Side-chain swaps in a minibinder against a lipocalin

The binder covered a largely helical patch of the lipocalin, where aromatic side chains lay among charged residues from nearby helices, loops and a strand. The structures were modeled rather than measured, so every effect on binding here is a prediction.

Target: MKLLVLFATLGLAACQVKQEGNPDWADETKFGEYQNSWQSIQGDQASRYYLYQSTYNTDPIWGEEFYCVSVTGTVDQTAEKTVNAKILYKNKVHKELQTSEEKVTAIKTYGYTKQENGIMYLAKEGQTFNDTLVFSDDNCDIFYTGDKNFELWVNEKKIKGVPSCCKFAFSYFARNFGKIHNIYTDDCYLAPGSVAGESK

Starting binder, 84 residues: MEDLFLQAIKLFKFLDKYLEKHGDKVTPEEIYKEAEKHSSNFREILKEALKEAIDSDDKKEAAEELAENLFEKFFEFFEEAEEE

Folding the sequences together gives this model.
Amino acid sequence: MKLLVLFATLGLAACQVKQEGNPDWADETKFGEYQNSWQSIQGDQASRYYLYQSTYNTDPIWGEEFYCVSVTGTVDQTAEKTVNAKILYKNKVHKELQTSEEKVTAIKTYGYTKQENGIMYLAKEGQTFNDTLVFSDDNCDIFYTGDKNFELWVNEKKIKGVPSCCKFAFSYFARNFGKIHNIYTDDCYLAPGSVAGESK
Amino acid sequence: MEDLFLQAIKLFKFLDKYLEKHGDKVTPEEIYKEAEKHSSNFREILKEALKEAIDSDDKKEAAEELAENLFEKFFEFFEEAEEE
């Protein structure tokens, strides 16, 4: 809910409370240490991350029934807190790896003031998308998309044995969804150095 | 509920490290005792998961079963709390 307090009458400031509509996890004091989005997207430079599970499997960019989605990145030294991401994917129509390149910038969402907790994708034709990092650690990142979906991304070093903490956190955030899609399967695995110009 | 979620996260982070180091050497009862030290709020959930996992002869398999039982019990706990 977008609540703007426009009243000029006396006593309005005393009735003003925290903004409604913020999810419980959008609390910088409680959760900020798990939600450093700049730190998260820098990690794509060191390791491939696989989309392990998500609450959706159709997207304007990745297509219908997408699978085998993964990302690597390179910090863009010419822009603040920006990574040039290279996303690989397959879908219902294209069974061979497709590539999407996206400029990803760490941003603040939900009124955060101390550190970036989200990302903005700048895709082709100037389309922008905003996602919020709801949980992260060394092994995984969980994003809340602009379309109100959840994504669990897992470091390639852990993709063959996803840590219980990552799976629990994702199940918690995705608890109200009727279907969880397995985007990653063992056939998706890309050995380090097997894709030219990646896995530095 | 957010406080309990964070406590569950810390518990699972402990368990991931503990089982990676010791999971082929410990019984479900030993895992329970170590986990209980990290969260008194979840003692009943831990007891229920332990009860379902106790009968395996293979310690690694028993630890994996305990972890799966814990995952299910925690998911149920947070799902029920949200329905209020």
């Amino acid at each position: 809910m977008k609540l703007l307090v426009l009243f000029a009458t006396l006593g309005l400031a005393a009735c003003q409370v925290k903004q409604e509509g913020n999810p419980d996890w959008a609390d910088e004091t409680k959760f900020g240490e798990y939600q450093n989005s700049w730190q998260s997207i820098q990690g794509d430079q060191a390791s491939r991350y696989y989309l392990y599970q998500s609450t959706y499997n159709t997207d304007p960019i990745w297509g219908e029934e997408f699978y085998c989605v993964s990302v690597t990145g390179t910090v863009d030294q010419t822009a603040e807190k920006t990574v040039n991401a290279k996303i690989l994917y397959k879908n219902k129509v294209h069974k061979e790896l497709q590539t999407s390149e996206e400029k990803v910038t760490a941003i603040k969402t939900y009124g955060y003031t101390k550190q970036e907790n989200g990302i903005m994708y700048l895709a082709k034709e100037g389309q922008t998308f905003n996602d919020t990092l709801v949980f992260s650690d060394d092994n995984c990142d969980i994003f809340y998309t602009g379309d109100k979906n959840f994504e669990l991304w897992v470091n390639e070093k852990k993709i063959k044995g996803v840590p219980s903490c990552c799976k629990f956190a994702f199940s918690y955030f995705a608890r109200n969804f009727g279907k969880i899609h397995n985007i990653y399967t063992d056939d998706c695995y890309l050995a380090p150095g097997s894709v030219a110009g990646e896995s530095k | 509920m957010e406080d309990l979620f964070l406590q569950a996260i810390k518990l699972f982070k402990f368990l991931d490290k503990y089982l990676e180091k010791h999971g082929d050497k410990v019984t479900p009862e030993e895992i329970y005792k170590e986990a209980e030290k990290h969260s008194s709020n979840f003692r009943e959930i831990l007891k229920e998961a332990l009860k379902e996992a106790i009968d395996s002869d293979d310690k690694k398999e028993a630890a994996e079963e305990l972890a799966e039982n814990l995952f299910e019990k925690f998911f149920e706990f947070f799902e029920e709390a949200e329905e209020e």

Helices 1 and 4 of the binder formed the interface. Each variant was built on, and compared with, the best design so far, called the incumbent. Swaps always refer to binder positions.

The first variant, F74V, replaced a helix 4 ring that rested on target F168. In the modeled complex, it was an affinity-enhancing change and became the incumbent. Valine still reached F168, although binder I9 no longer did. A compact nonpolar side chain may fit more easily among the surrounding rings.

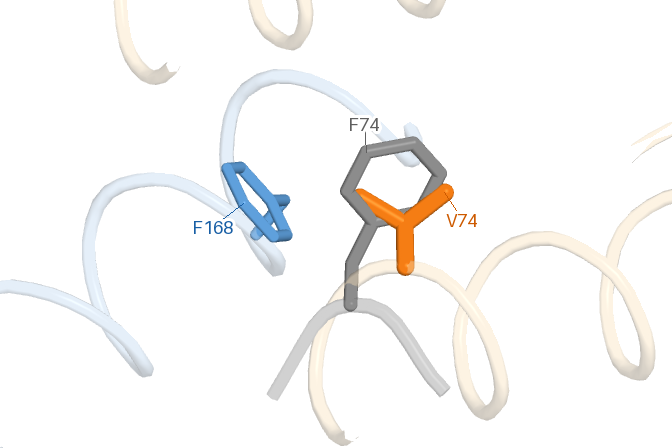
F74V beside target F168, with the old side chain gray, the new one orange and the target blue. These views use one predicted model apiece and draw its polar contacts as dashes; the discussion ignores those that don't recur across predictions.

Next came K10Q+E20D+F78L+E83K. K10 had grazed target Y34, E20 had paired with target K158, F78 had packed against target F168 and Y172, and E83 had no steady partner. With these swaps, the binder was predicted to bind more tightly, and all four were carried forward. Q10 hydrogen-bonded to Y34 and L78 kept both aromatic partners, while D20 and K83 made no lasting contact. The new bond or leucine's fit could have helped, but neither was tested alone.

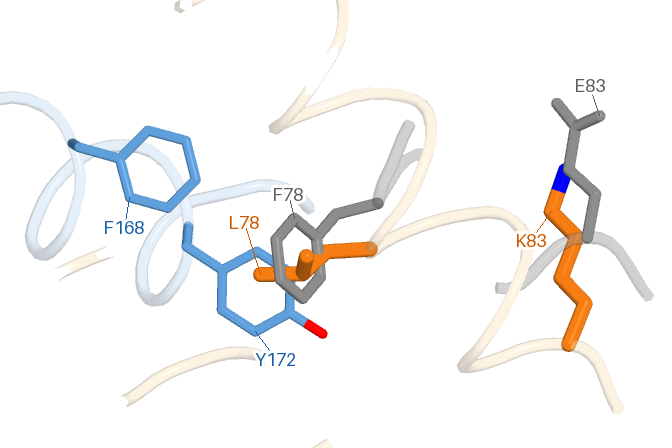
F78L and E83K, with target F168 and Y172.

V74Q put an amide in place of the valine touching target F168. It pushed predicted binding sharply downward. Glutamine still met the ring, so the likely cost was burying a polar group in a greasy spot. Binder E2 also lost its salt bridge to target K30.

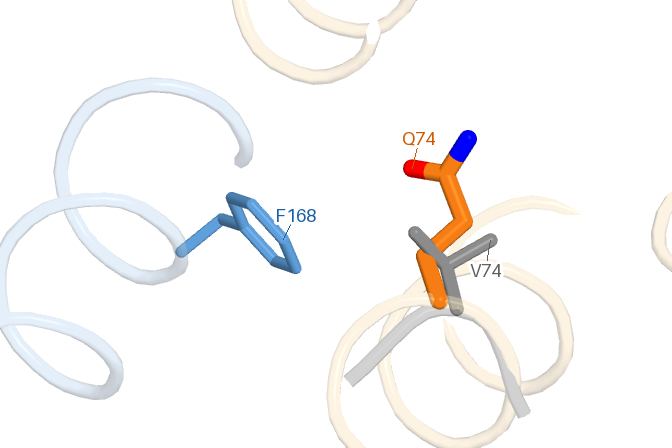
V74Q next to target F168.

In M1L+Q10I+F75V+E82Y, M1 had brushed target Y172, Q10 had bonded to target Y34, F75 had covered target F168, S171 and Y172, and E82 had paired with target R175. According to the model, the set likely diminished binding greatly. L1 and I10 had no steady contacts and V75 scarcely reached F168, though Y82 lay against R175 and hydrogen-bonded to Y172. Lost packing at 75 was one plausible cause among several.

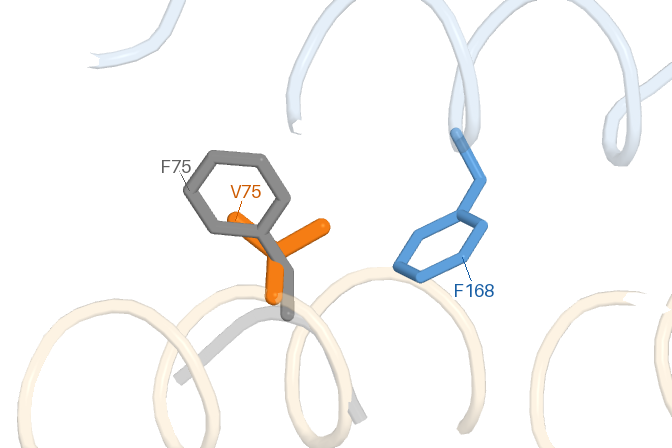
F75V near target F168, with the old binder laid onto the new pose.

F12L changed a helix 1 ring that lay across target S164, C165 and F168. Introduced into the incumbent, it severely impaired computed binding. Leucine kept C165 and F168 but lost S164, suggesting that this site needed the reach and flat face of phenylalanine.

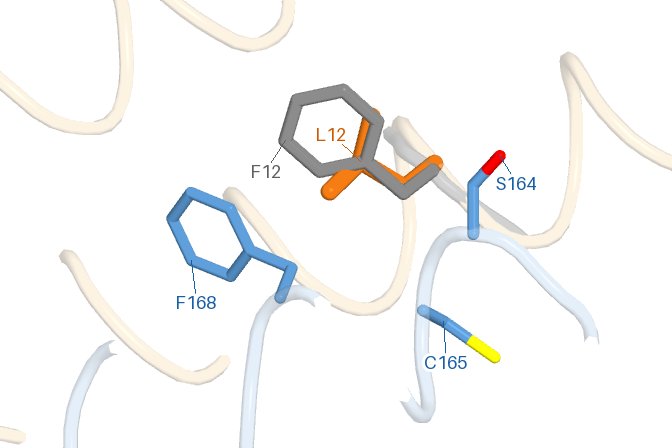
F12L with target S164, C165 and F168.

F5L+L11I+F12L+E36K paired that swap with a change to F5, which had nestled among target F31, A169, Y172 and F173. L11 and E36 had no stable target contacts. The variant was strongly affinity-reducing in the prediction. L5 lost A169, L12 again lost S164, and I11 and K36 stayed out of contact. F12L, already costly alone, could have accounted for the drop.

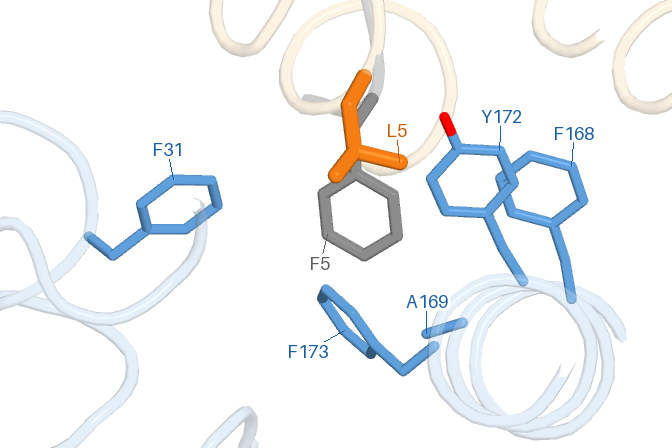
F5L amid target F31, F168, A169, Y172 and F173.

F5L+Q10R+F12L+D58S changed the same two rings, along with Q10, the partner of target Y34, and D58, a loop residue with no steady contact. The modeled binder appeared to bind far less tightly. R10 traded Y34 for a salt bridge to target E33, L5 held only target Y172 and F173, and S58 stayed free. The new charge pair evidently did not offset the losses, which probably included that of F12.

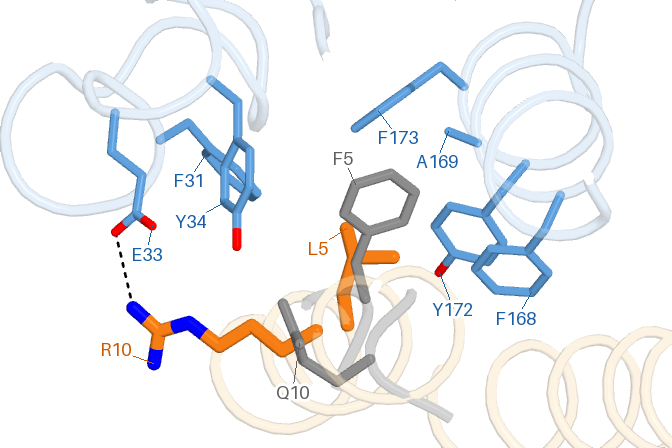
F5L and Q10R, with target F31, E33, Y34, F168, A169, Y172 and F173.

F5L was then tried alone, replacing the ring among target F31, A169, Y172 and F173. It moved predicted binding essentially nowhere, and the incumbent stayed. Leucine gave up A169 but kept the aromatic partners, apparently supplying enough nonpolar surface. This pointed further toward F12L as the problem in the two preceding combinations.

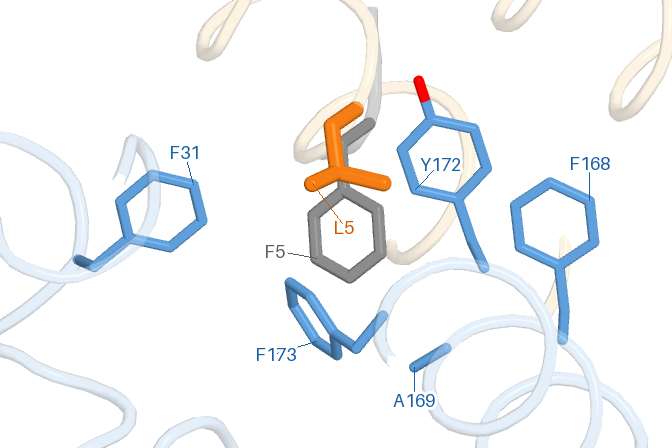
F5L on its own, with target F31, F168, A169, Y172 and F173.

M1F+D16L+L78Q+E79D altered D16, which had touched target P163 and hydrogen-bonded to the S164 side chain and the backbone of S164 and C165. L78 had packed on target F168 and Y172, while M1 and E79 had skimmed target Y172 and R175, respectively. The model indicated that binding was likely much diminished. It could not place the binder reliably, so new contacts could not be read. D16 had probably capped the start of a target helix, which leucine cannot do, and Q78 made a nonpolar position polar. Either could have contributed.

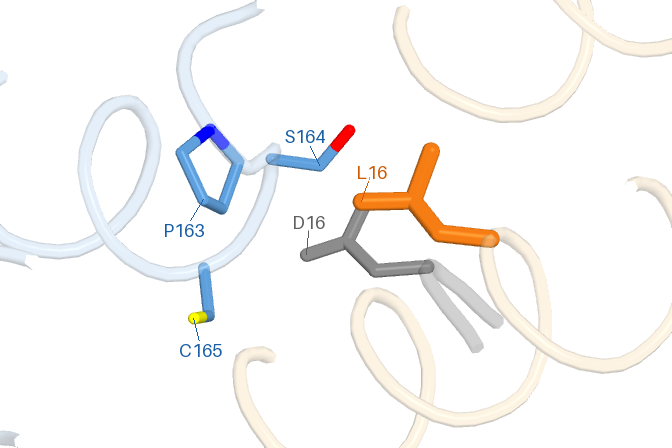
D16L near target P163, S164 and C165, with the variant laid onto the earlier design's pose.

In E2N+F12H+K13F+E79K, E2 had paired with target K30 while close to the like charges of target D24 and D27. F12 had covered target S164, C165 and F168, K13 had bridged to target D137, and E79 had grazed target R175. Together, the swaps badly impaired predicted binding. N2 hydrogen-bonded to K30 and the D24 backbone, H12 bonded to S164, F13 packed on target Y34, F135, D137 and C165, and K79 barely met R175. However, the salt bridges at 2 and 13 were gone, and binder D16 lost part of its hold on P163 and S164. The added contacts may have been poor substitutes.

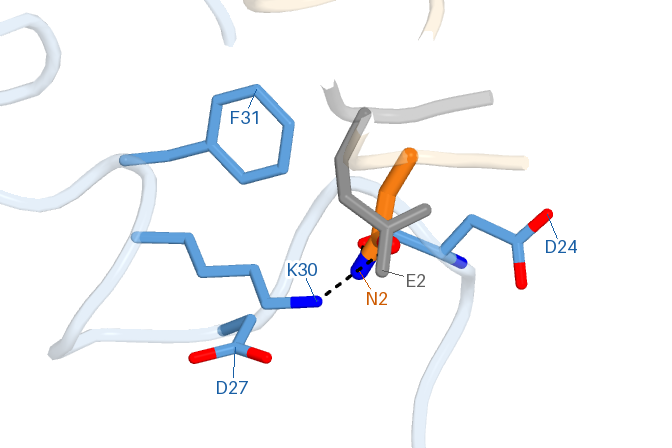
E2N with target D24, D27, K30 and F31.

M1L alone changed the terminal residue that had lightly touched target Y172. In the computed complex, it was roughly affinity-neutral and was not kept. Leucine settled against Y172, while binder D16 lost its bond to the target S164 side chain. Extra packing at a probably flexible chain end seemed to be worth little.

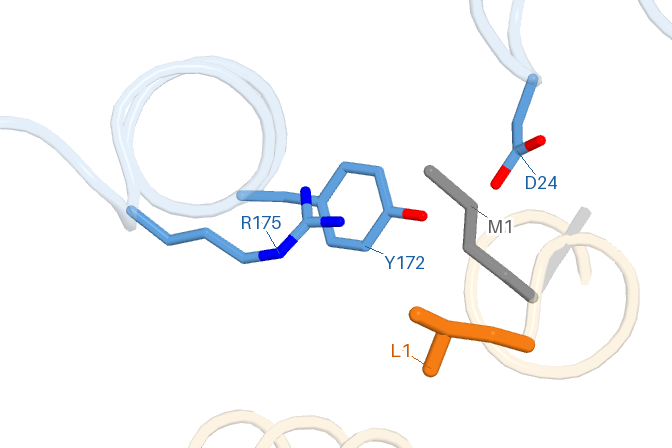
M1L near target D24, Y172 and R175.

L78H replaced the leucine resting on target F168 and Y172. With it, the binder was expected to bind much less tightly. Histidine made no steady contact with the target. Since phenylalanine had reached both rings from here, polarity was a likelier explanation than size.

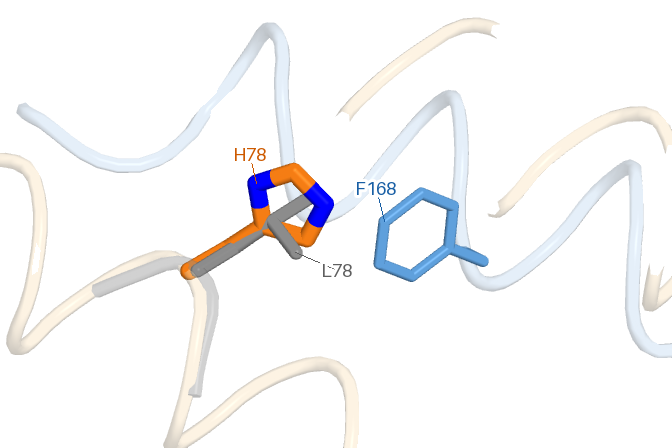
L78H and target F168, with the old binder laid onto the new pose.

F71E+V74M+L78Y+E82Y reworked helix 4. F71, V74 and L78 had all met target F168, with F71 also on target K167 and L78 on target Y172, and E82 had paired with target R175. The set drove computed binding steeply downward. E71 left F168 to bridge with K167 and hydrogen-bond to target S164. M74 and Y78 kept their predecessors' partners, and Y82 lay on Y172 and R175 without a salt bridge. Charge at 71 or crowding at 74 and 78 may have hurt, but no swap was isolated.

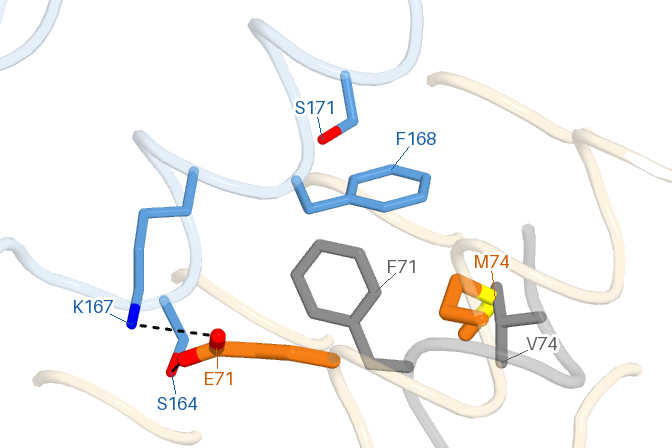
F71E and V74M, with target S164, K167, F168 and S171.

E2Q+D16S+F75L+E82R changed the acids that had engaged target K30, the S164 and C165 backbone, and R175, plus the ring on target F168, S171 and Y172. By the model's account, it likely weakened binding a great deal. L75 kept its partners, but Q2 and S16 made only glancing contact, and R82 brought positive charge up against R175. The lost polar pairings and added repulsion were plausible causes.

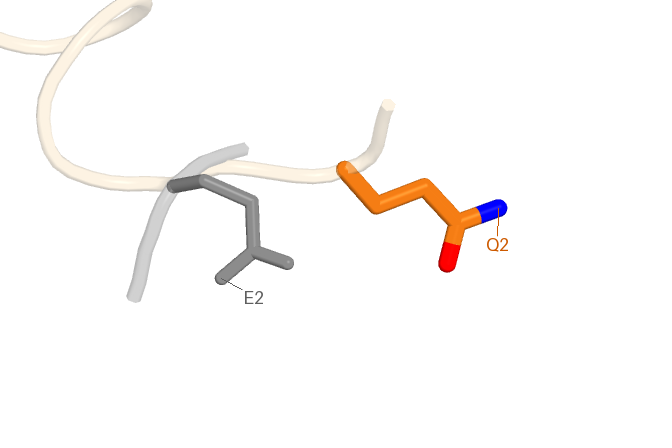
E2Q, with the old binder laid onto the new pose and no target residue near enough to draw.

In F5Y+L6T+F71R+F75Y, F5 had sat in the aromatic cluster around target F31 and Y172, L6 on target F31 and Y34, F71 on target K167 and F168, and F75 on target F168, S171 and Y172. These swaps impaired predicted binding, clearly but not drastically. Y5 exchanged target A169 for F168, T6 hardly reached F31, R71 sat near the like-charged K167, and Y75 left F168 and gained target R175. Thinner packing and repulsion may both have counted.

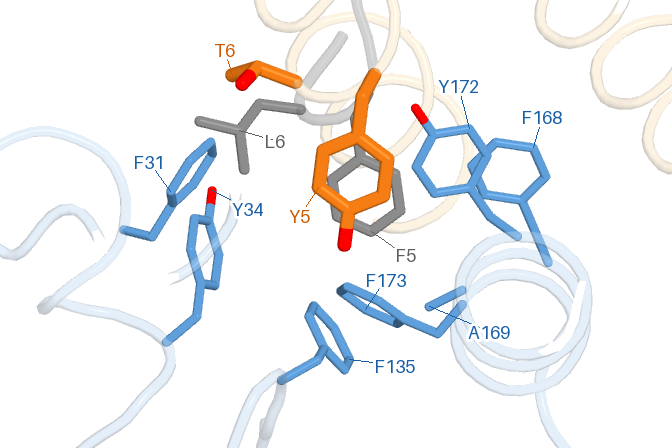
F5Y and L6T, with target F31, Y34, F135, F168, A169, Y172 and F173.

The best design overall was K10Q+E20D+F74V+F78L+E83K. It had a confidently modeled interface and was predicted to bind far better than the start.

Final binder: MEDLFLQAIQLFKFLDKYLDKHGDKVTPEEIYKEAEKHSSNFREILKEALKEAIDSDDKKEAAEELAENLFEKVFEFLEEAEKE

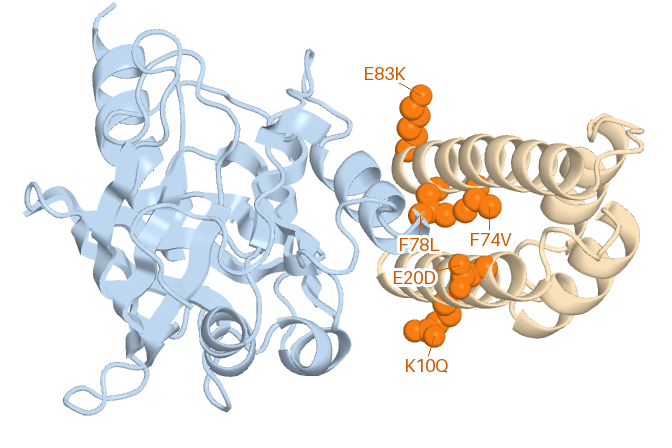
The final complex, with the target pale blue, the binder pale orange and the side chains that differ from the start as orange spheres.

The predictions favored nonpolar cover over target F168 and Y172, supplied by binder F12, F71, V74, F75 and L78. Single swaps gave the firmest guidance: phenylalanine over leucine at 12, valine over phenylalanine or glutamine at 74, and leucine over histidine at 78. Position 5 accepted phenylalanine or leucine, and position 1 methionine or leucine. L6 and I9 extended the packing to target F31, Y34, F135 and A169.

Around that core, the favored design placed D16 at the target S164 and C165 backbone, Q10 at target Y34, and the complementary charges E2, K13 and E82 at target K30, D137 and R175. Those preferences were less certain, because these positions changed only in combinations. Overall, the predictions argued against shrinking F12 or putting polar side chains at 74 and 78, and more tentatively against removing D16 or placing positive charge beside target K167 or R175.